The target is an Activator of Hsp90 ATPase 1 family protein from Virgisporangium aliadipatigenens.

Target sequence: MAASLVHMAVGQTKDVGWNIGVSKTLDHPLDRVWEFVVGPGLPLWLGEGVAFGPDAAPGDPYETADGTVGELRGFRPADRIRLTHLVRGADHETTVQVAMRAPAPGRTMLRFHEERMLDAAEREAQRVHWQAAMERVAAALDGHPS

Starting minibinder: LFYYIDDDDDDDDDYLYAVAYVADGDFLEYLKVKAKNEEELEKAKKELEKQGYLVFDPDDLDEVDEEEVLEFLKNR

A model of the two together, with the target as the first chain:
Amino acid sequence: MAASLVHMAVGQTKDVGWNIGVSKTLDHPLDRVWEFVVGPGLPLWLGEGVAFGPDAAPGDPYETADGTVGELRGFRPADRIRLTHLVRGADHETTVQVAMRAPAPGRTMLRFHEERMLDAAEREAQRVHWQAAMERVAAALDGHPS
Amino acid sequence: LFYYIDDDDDDDDDYLYAVAYVADGDFLEYLKVKAKNEEELEKAKKELEKQGYLVFDPDDLDEVDEEEVLEFLKNR
């Protein structure tokens, strides 16, 4: 099996460490995906108890109901959110980015990306985590016209 | 541009980078690859291609159609 070759992943870089992104193009308009991701969809990818108001800006802190904490590092409507991310009990912080663009009207490419993980095992765990988050977000958008 | 995710990081000004994709079902998985120069980037690209990744250079990133990438990866 080529598992040892996969373990030698070249994508680790000096400045970002281990990283993973998950991407899917959704059959939903850009503004709908954005409003969902920063509002009702927050529990599906970040956690319960977070709200971003119209004045959200880099440096703003957040805390989820289950104890994830961090701060915004970027907030560009209909484009991206970048935030630091420290899960309760974790010994290190990561950086998460949610980004999107419309390759065509009525369609949105949505990405979840996490970087600064410590090793391959953490990267694999977070890969599974972000795939599940994407599935939850896509299912919610498909099942509930805004 | 889609891959302008490091706006806040001045230390990345001198790096070249690319995006490497693989498919997992209906999802694209990707990773960001950074290198100090074209020679290091080319070496990283070749290593990732050996691992089954499809790699796009910075000059091509604006033109990437991820749905076409996904279908290509699913069908090879």

Every structure and outcome here is computed; none is measured.

## Variant 1

Binder Tyr4 makes a backbone hydrogen bond to target Arg80, Asp26 grazes target Lys24, and Lys34 rests on target Thr13 and Val16. What does Y4L+D26W+K34H do to these loop contacts?

Prediction: The variant is expected to bind worse than the start. Trp26 settles against target Lys24 and Glu135, but the Arg80 and Val16 contacts disappear, perhaps outweighing that gain.

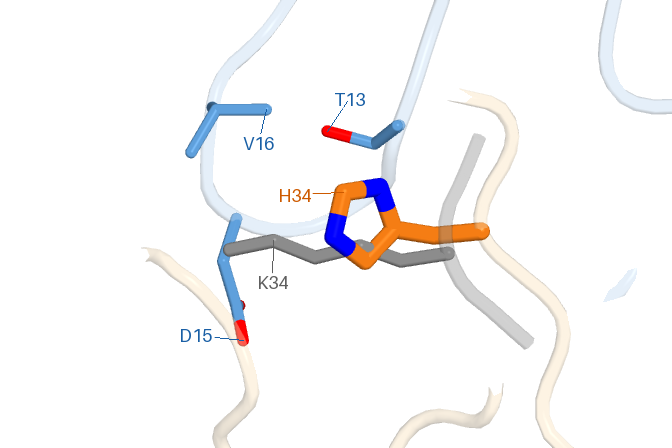
K34H near target Thr13, Asp15 and Val16, with the old side chain gray, the new one orange and target residues blue. Here and below, any dashes link polar atoms that lie close in one sampled model; a bond that most other predictions lack is treated as absent in the text.

## Variant 2

Binder Phe2 lies against target Arg101, Met109 and Arg111, and binder Tyr21 hydrogen-bonds to that same Arg111. How do the aromatic swaps F2Y+Y21W fare?

Prediction: They are expected to reduce affinity sharply. Tyr2 has no lasting contact, and Trp21 touches Arg111 without the hydrogen bond. Either loss could be responsible.

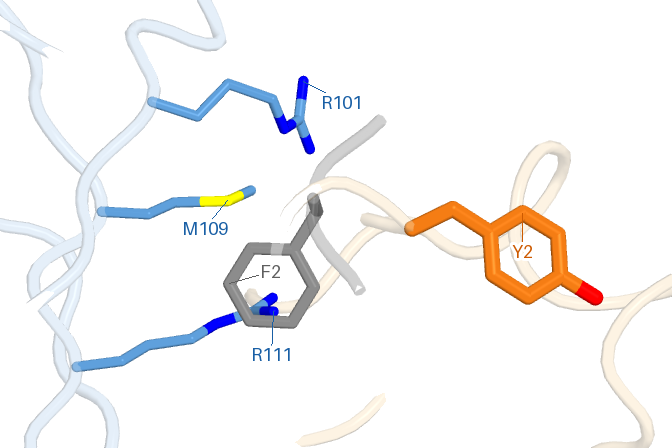
F2Y beside target Arg101, Met109 and Arg111.

## Variant 3

Leu28, in the binder's second strand, pairs backbone to backbone with target Ser23, while Tyr4 bonds to target Arg80. What follows from Y4E+L28P?

Prediction: Binding is predicted to be far worse, and no reliable pose emerges. Proline lacks an amide hydrogen and suits strands poorly, so it may disrupt the pairing.

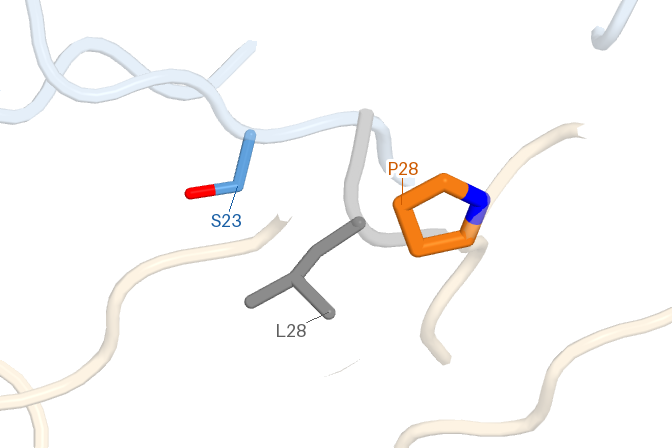
L28P beside target Ser23.

## Variant 4

Binder Tyr30 pairs with the backbone of target Gly21 and covers target Val22, Ser23, Arg111 and His113. Leu28 pairs with target Ser23, and Asp6 forms a salt bridge with target Arg82. What about D6N+L28Q+Y30H?

Prediction: A large drop in affinity is expected. The binder cannot be placed with confidence, leaving no contacts to explain why.

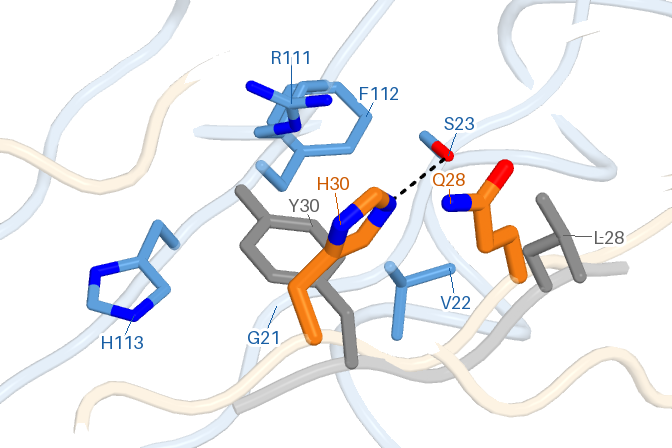
Y30H and L28Q with target Gly21 to Ser23 and Arg111 to His113.

## Variant 5

Binder Tyr30 spans the target strands around Gly21 and Arg111, and Lys34 touches target Thr13 and Val16. Does the conservative pair Y30F+K34R matter?

Prediction: This variant is predicted to bind better and becomes the working design. Phe30 keeps the tyrosine's contacts, while Arg34 retains Val16. The site may prefer a ring without a hydroxyl, but the contacts show no clear cause, and neither mutation is tested alone.

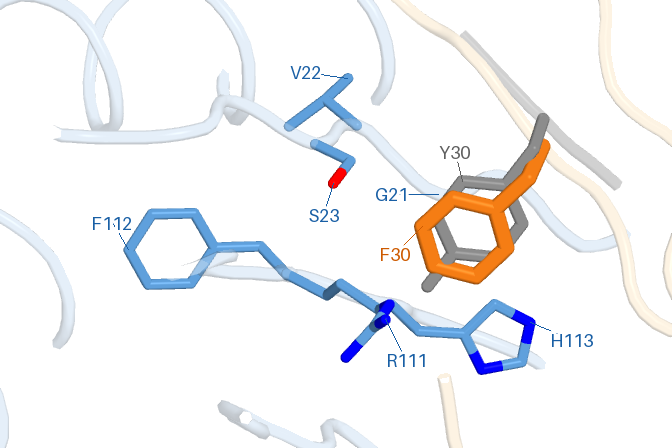
Y30F against target Gly21 to Ser23 and Arg111 to His113.

## Variant 6

Binder Leu28 now both pairs with and leans on target Ser23. Leu31 grazes target Asn19 and Arg123, and Asp65 has no stable partner. What happens with L28E+L31R+D65E?

Prediction: The variant is predicted to bind far worse than the working design, with no dependable pose. New charges on the pairing strand may unsettle it.

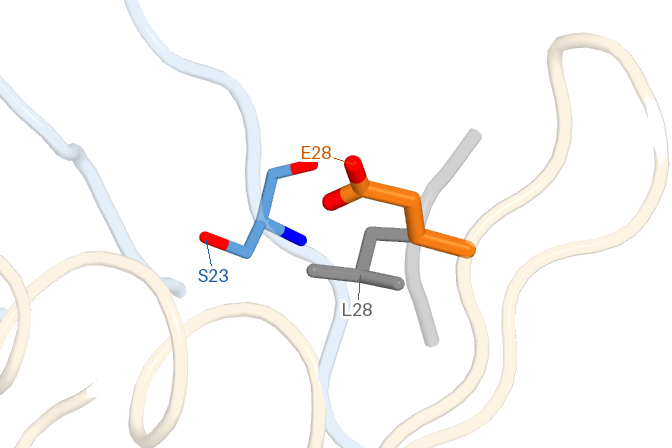
L28E near target Ser23, with the variant overlaid on the earlier pose.

## Variant 7

Binder Asp8 skims target Pro58 and Arg73, while Asp24 forms a salt bridge with target Arg127 and a hydrogen bond with target Gln131. What does removing both charges through D8Y+D24A do?

Prediction: Expected affinity is about the same, so the working design stays. Tyr8 finds no steady partner and Ala24 only brushes Gln131, suggesting that the salt bridge is dispensable.

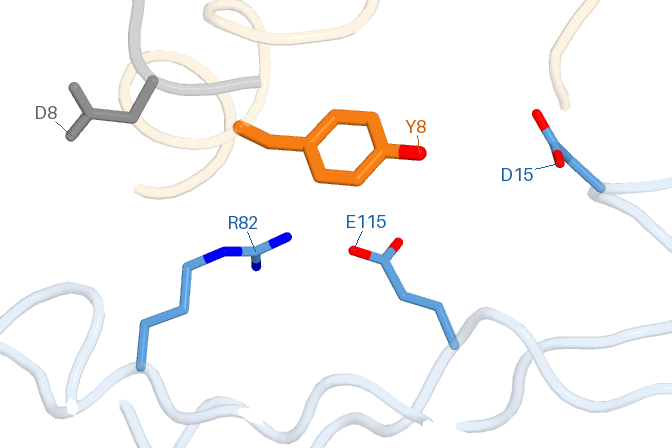
D8Y near target Asp15, Arg82 and Glu115, with the old binder overlaid on the new pose.

## Variant 8

Binder Leu1 just reaches target Arg101, and Leu28 sits against target Ser23. How does L1I+L28F, which keeps both hydrophobic, compare?

Prediction: It is expected to reduce affinity greatly. Phe28 keeps the backbone bond but loses the packing, and binder Glu67 slips off target Thr25. Leucine's shape may matter at position 28, although it is never changed alone.

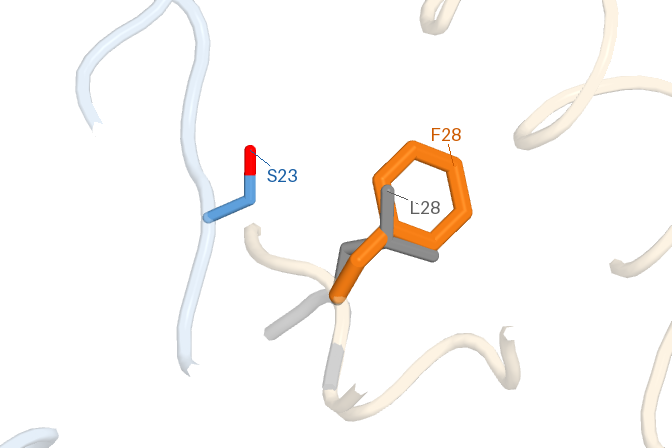
L28F beside target Ser23.

## Variant 9

Glu67, in the binder's third helix, rests on target Thr25 and forms a salt bridge with target Arg107. Binder Asp65 has no steady contact. Where does D65E+E67Q lead?

Prediction: The variant is predicted to bind worse. Gln67 only grazes its partners, plausibly because a neutral amide cannot sustain the salt bridge. The shifted pose also costs binder Glu29 its bonds to target Arg127 and Gln131.

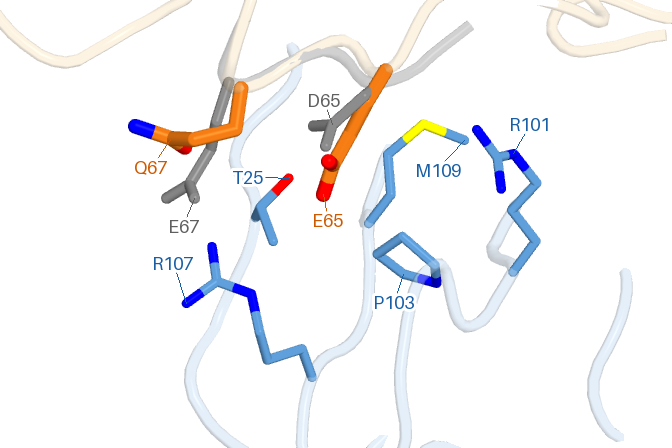
E67Q and D65E near target Thr25, Arg101 and Arg107.

## Variant 10

Three binder residues make glancing contacts: Leu1 with target Arg101, Leu31 with target Asn19 and Arg123, and Glu47 with target Met8. What comes of L1F+L31F+E47N?

Prediction: Computed binding is essentially unchanged, and the mutations are not kept. Phe1 meets target Arg101 and Phe31 meets target Val16 and Asn19, but binder Glu29 leaves target Ile20, possibly offsetting those gains.

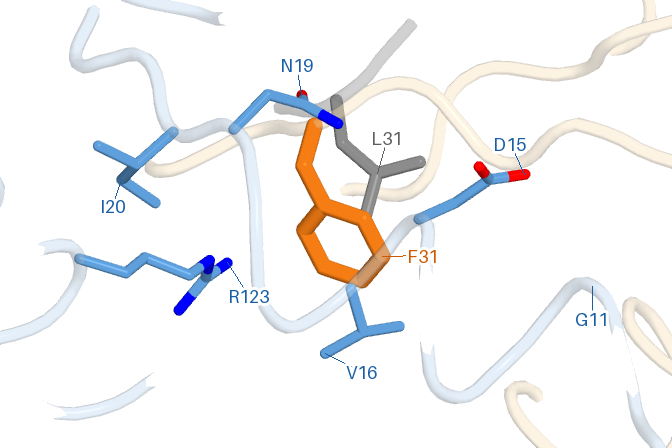
L31F among target Val16, Asn19, Ile20 and Arg123.

## Variant 11

Binder Phe27 lies on a target helix at Gln131, Met134 and Glu135. Leu1 grazes target Arg101, and binder Ala35 has no lasting contact. How does L1E+F27M+A35V fare?

Prediction: It is expected to enhance affinity and becomes the working design. Met27 keeps the helix contacts and adds target Lys24, while binder Arg34 gains target Asp15. Flexible methionine may fit better between helix and strand, though Glu1 and Val35, with no steady contacts, could contribute indirectly.

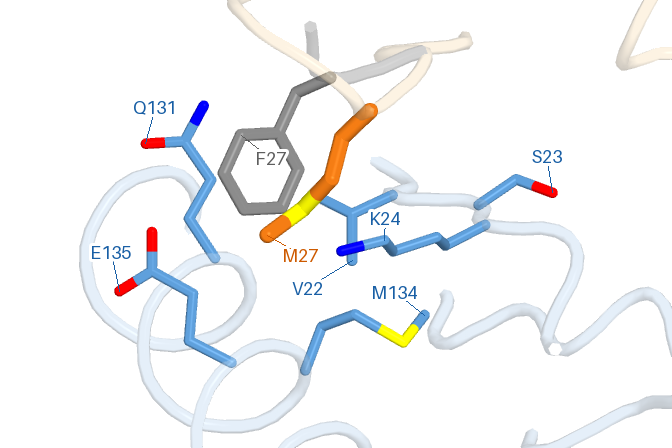
F27M among target Lys24, Gln131, Met134 and Glu135.

## Variant 12

Binder Glu66 hydrogen-bonds to target Ser23, lies against target Met109 and forms a salt bridge with target Arg111, which binder Tyr21 now only brushes. What does Y21R+E66M do?

Prediction: Far worse binding is expected. Met66 retains only Met109, Arg21 sits near the like-charged target Arg127, and binder Asp24 loses its bonds. Lost polar contacts and charge repulsion probably both contribute.

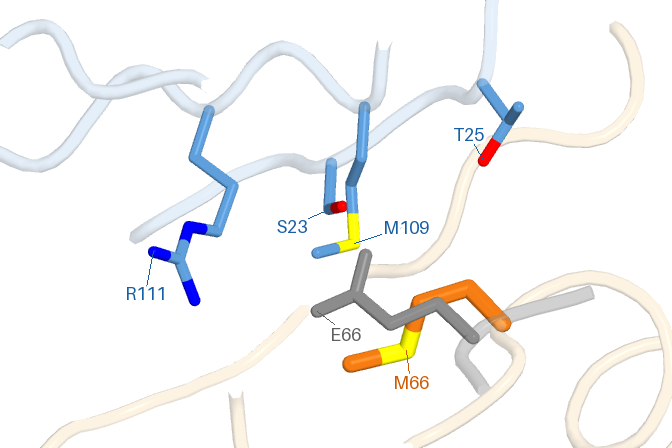
E66M near target Ser23, Met109 and Arg111.

## Variant 13

Binder Tyr53 rests on target Val10, Glu66 engages target Ser23, Met109 and Arg111, and binder Asp13 has no stable partner. What about D13N+Y53F+E66W?

Prediction: This set is predicted to bind worse. Trp66 keeps Met109 but neither polar contact, and Phe53 leaves Val10. Bulk seems a poor substitute for the carboxylate.

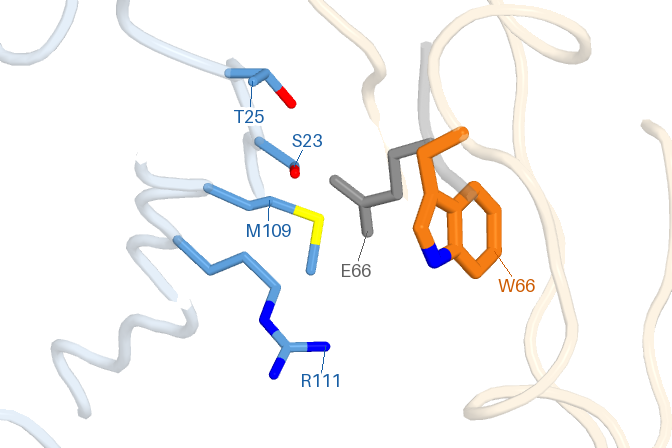
E66W near target Ser23, Met109 and Arg111.

## Variant 14

Binder Phe30 covers target Gly21 to Ser23, Arg111 and His113, whereas binder Val35 makes no steady contact. How does F30H+V35Y compare?

Prediction: Affinity is expected to fall. His30 keeps the backbone pairing and adds a hydrogen bond to Arg111, but no longer lies against Ser23 or His113. Tyr35 finds no partner. Coverage by a larger, less polar ring may be worth more than the new bond.

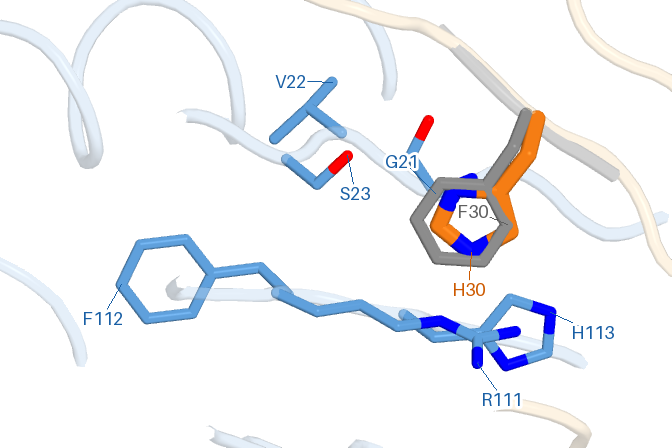
F30H against target Gly21 to Ser23 and Arg111 to His113.

## Variant 15

Binder Asp12 has no lasting contact, Asp62 skims target Arg101, and Glu66 holds target Ser23, Met109 and Arg111. What follows from D12H+D62E+E66L?

Prediction: The mutations are expected to reduce affinity. Leu66, like methionine and tryptophan, keeps only Met109, again pointing to glutamate's polar bonds. Contacts from binder Arg34 to target Asp15 and binder Val64 to target Arg101 also vanish.

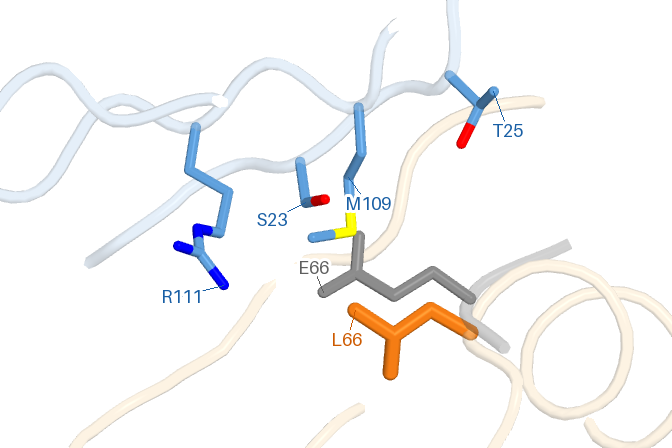
E66L near target Ser23, Met109 and Arg111.

## Variant 16

Binder Tyr53 leans on target Val10, while binder Val35 and Leu48 lack steady contacts. What happens with V35T+L48W+Y53H?

Prediction: The variant is predicted to bind worse. His53 and Trp48 only graze Val10, and binder Arg34 leaves target Asp15 to lie near target Arg82. Looser packing and repulsion between the arginines are plausible causes.

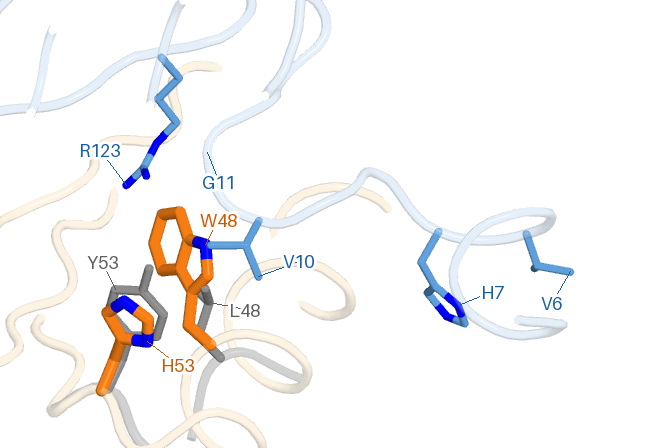
Y53H and L48W near target Val6, Val10 and Gly11.

## Variant 17

Binder Asp24 and Glu29 each form a salt bridge with target Arg127 and a hydrogen bond with target Gln131. Lys32 bonds through its backbone to target Asn19 and touches target His113. What does neutralizing them with D24N+E29Q+K32Q do?

Prediction: Binding is predicted to be about the same, and the working design stands. The salt bridges go, but the hydrogen bonds persist. New packing, including binder Leu31 on target Ile20 and Arg123, may compensate.

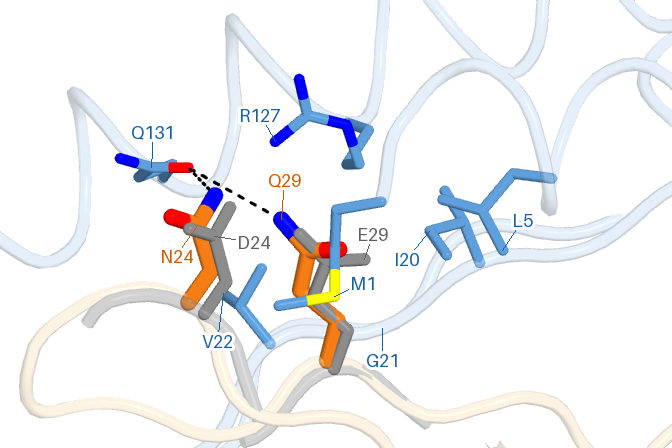
E29Q and D24N near target Ile20, Arg127 and Gln131.

## What the predictions favor

The best design overall is variant 11, which carries L1E+F27M+Y30F+K34R+A35V. It has a confidently modelled interface and is predicted to bind far better than the start.

Final sequence: EFYYIDDDDDDDDDYLYAVAYVADGDMLEFLKVRVKNEEELEKAKKELEKQGYLVFDPDDLDEVDEEEVLEFLKNR

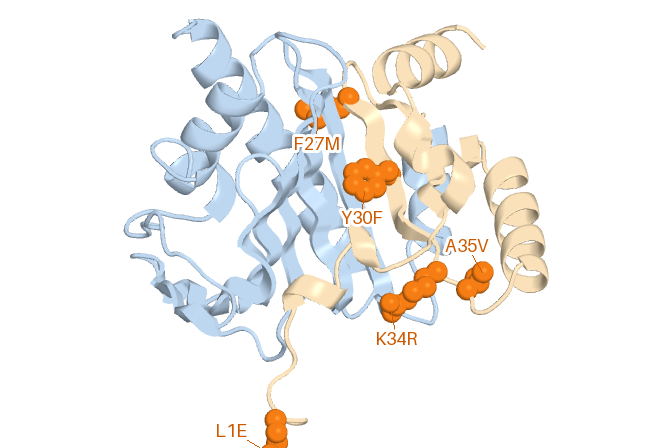
The final complex, with the target pale blue, the binder pale orange and the changed side chains as orange spheres.

The predictions favor a binder strand whose backbone bonds to target Ser23, Gly21 and Asn19 through positions 28, 30 and 32. Along it they favor flexible methionine at 27, leucine at 28 and phenylalanine at 30, followed by arginine at 34 near target Asp15. Because mutations always come in groups, each preference is an inference.

Elsewhere, they favor glutamates at binder positions 66 and 67, facing target Arg111 and Arg107, and tyrosine at 53 against target Val10. Charge seems less important at 24 and 29, where neutral amides are tolerated. The changes to avoid, by these predictions, are replacing Leu28, putting histidine at 30, removing the carboxylate at 66 or 67, and bringing positive side chains close to the target's arginines.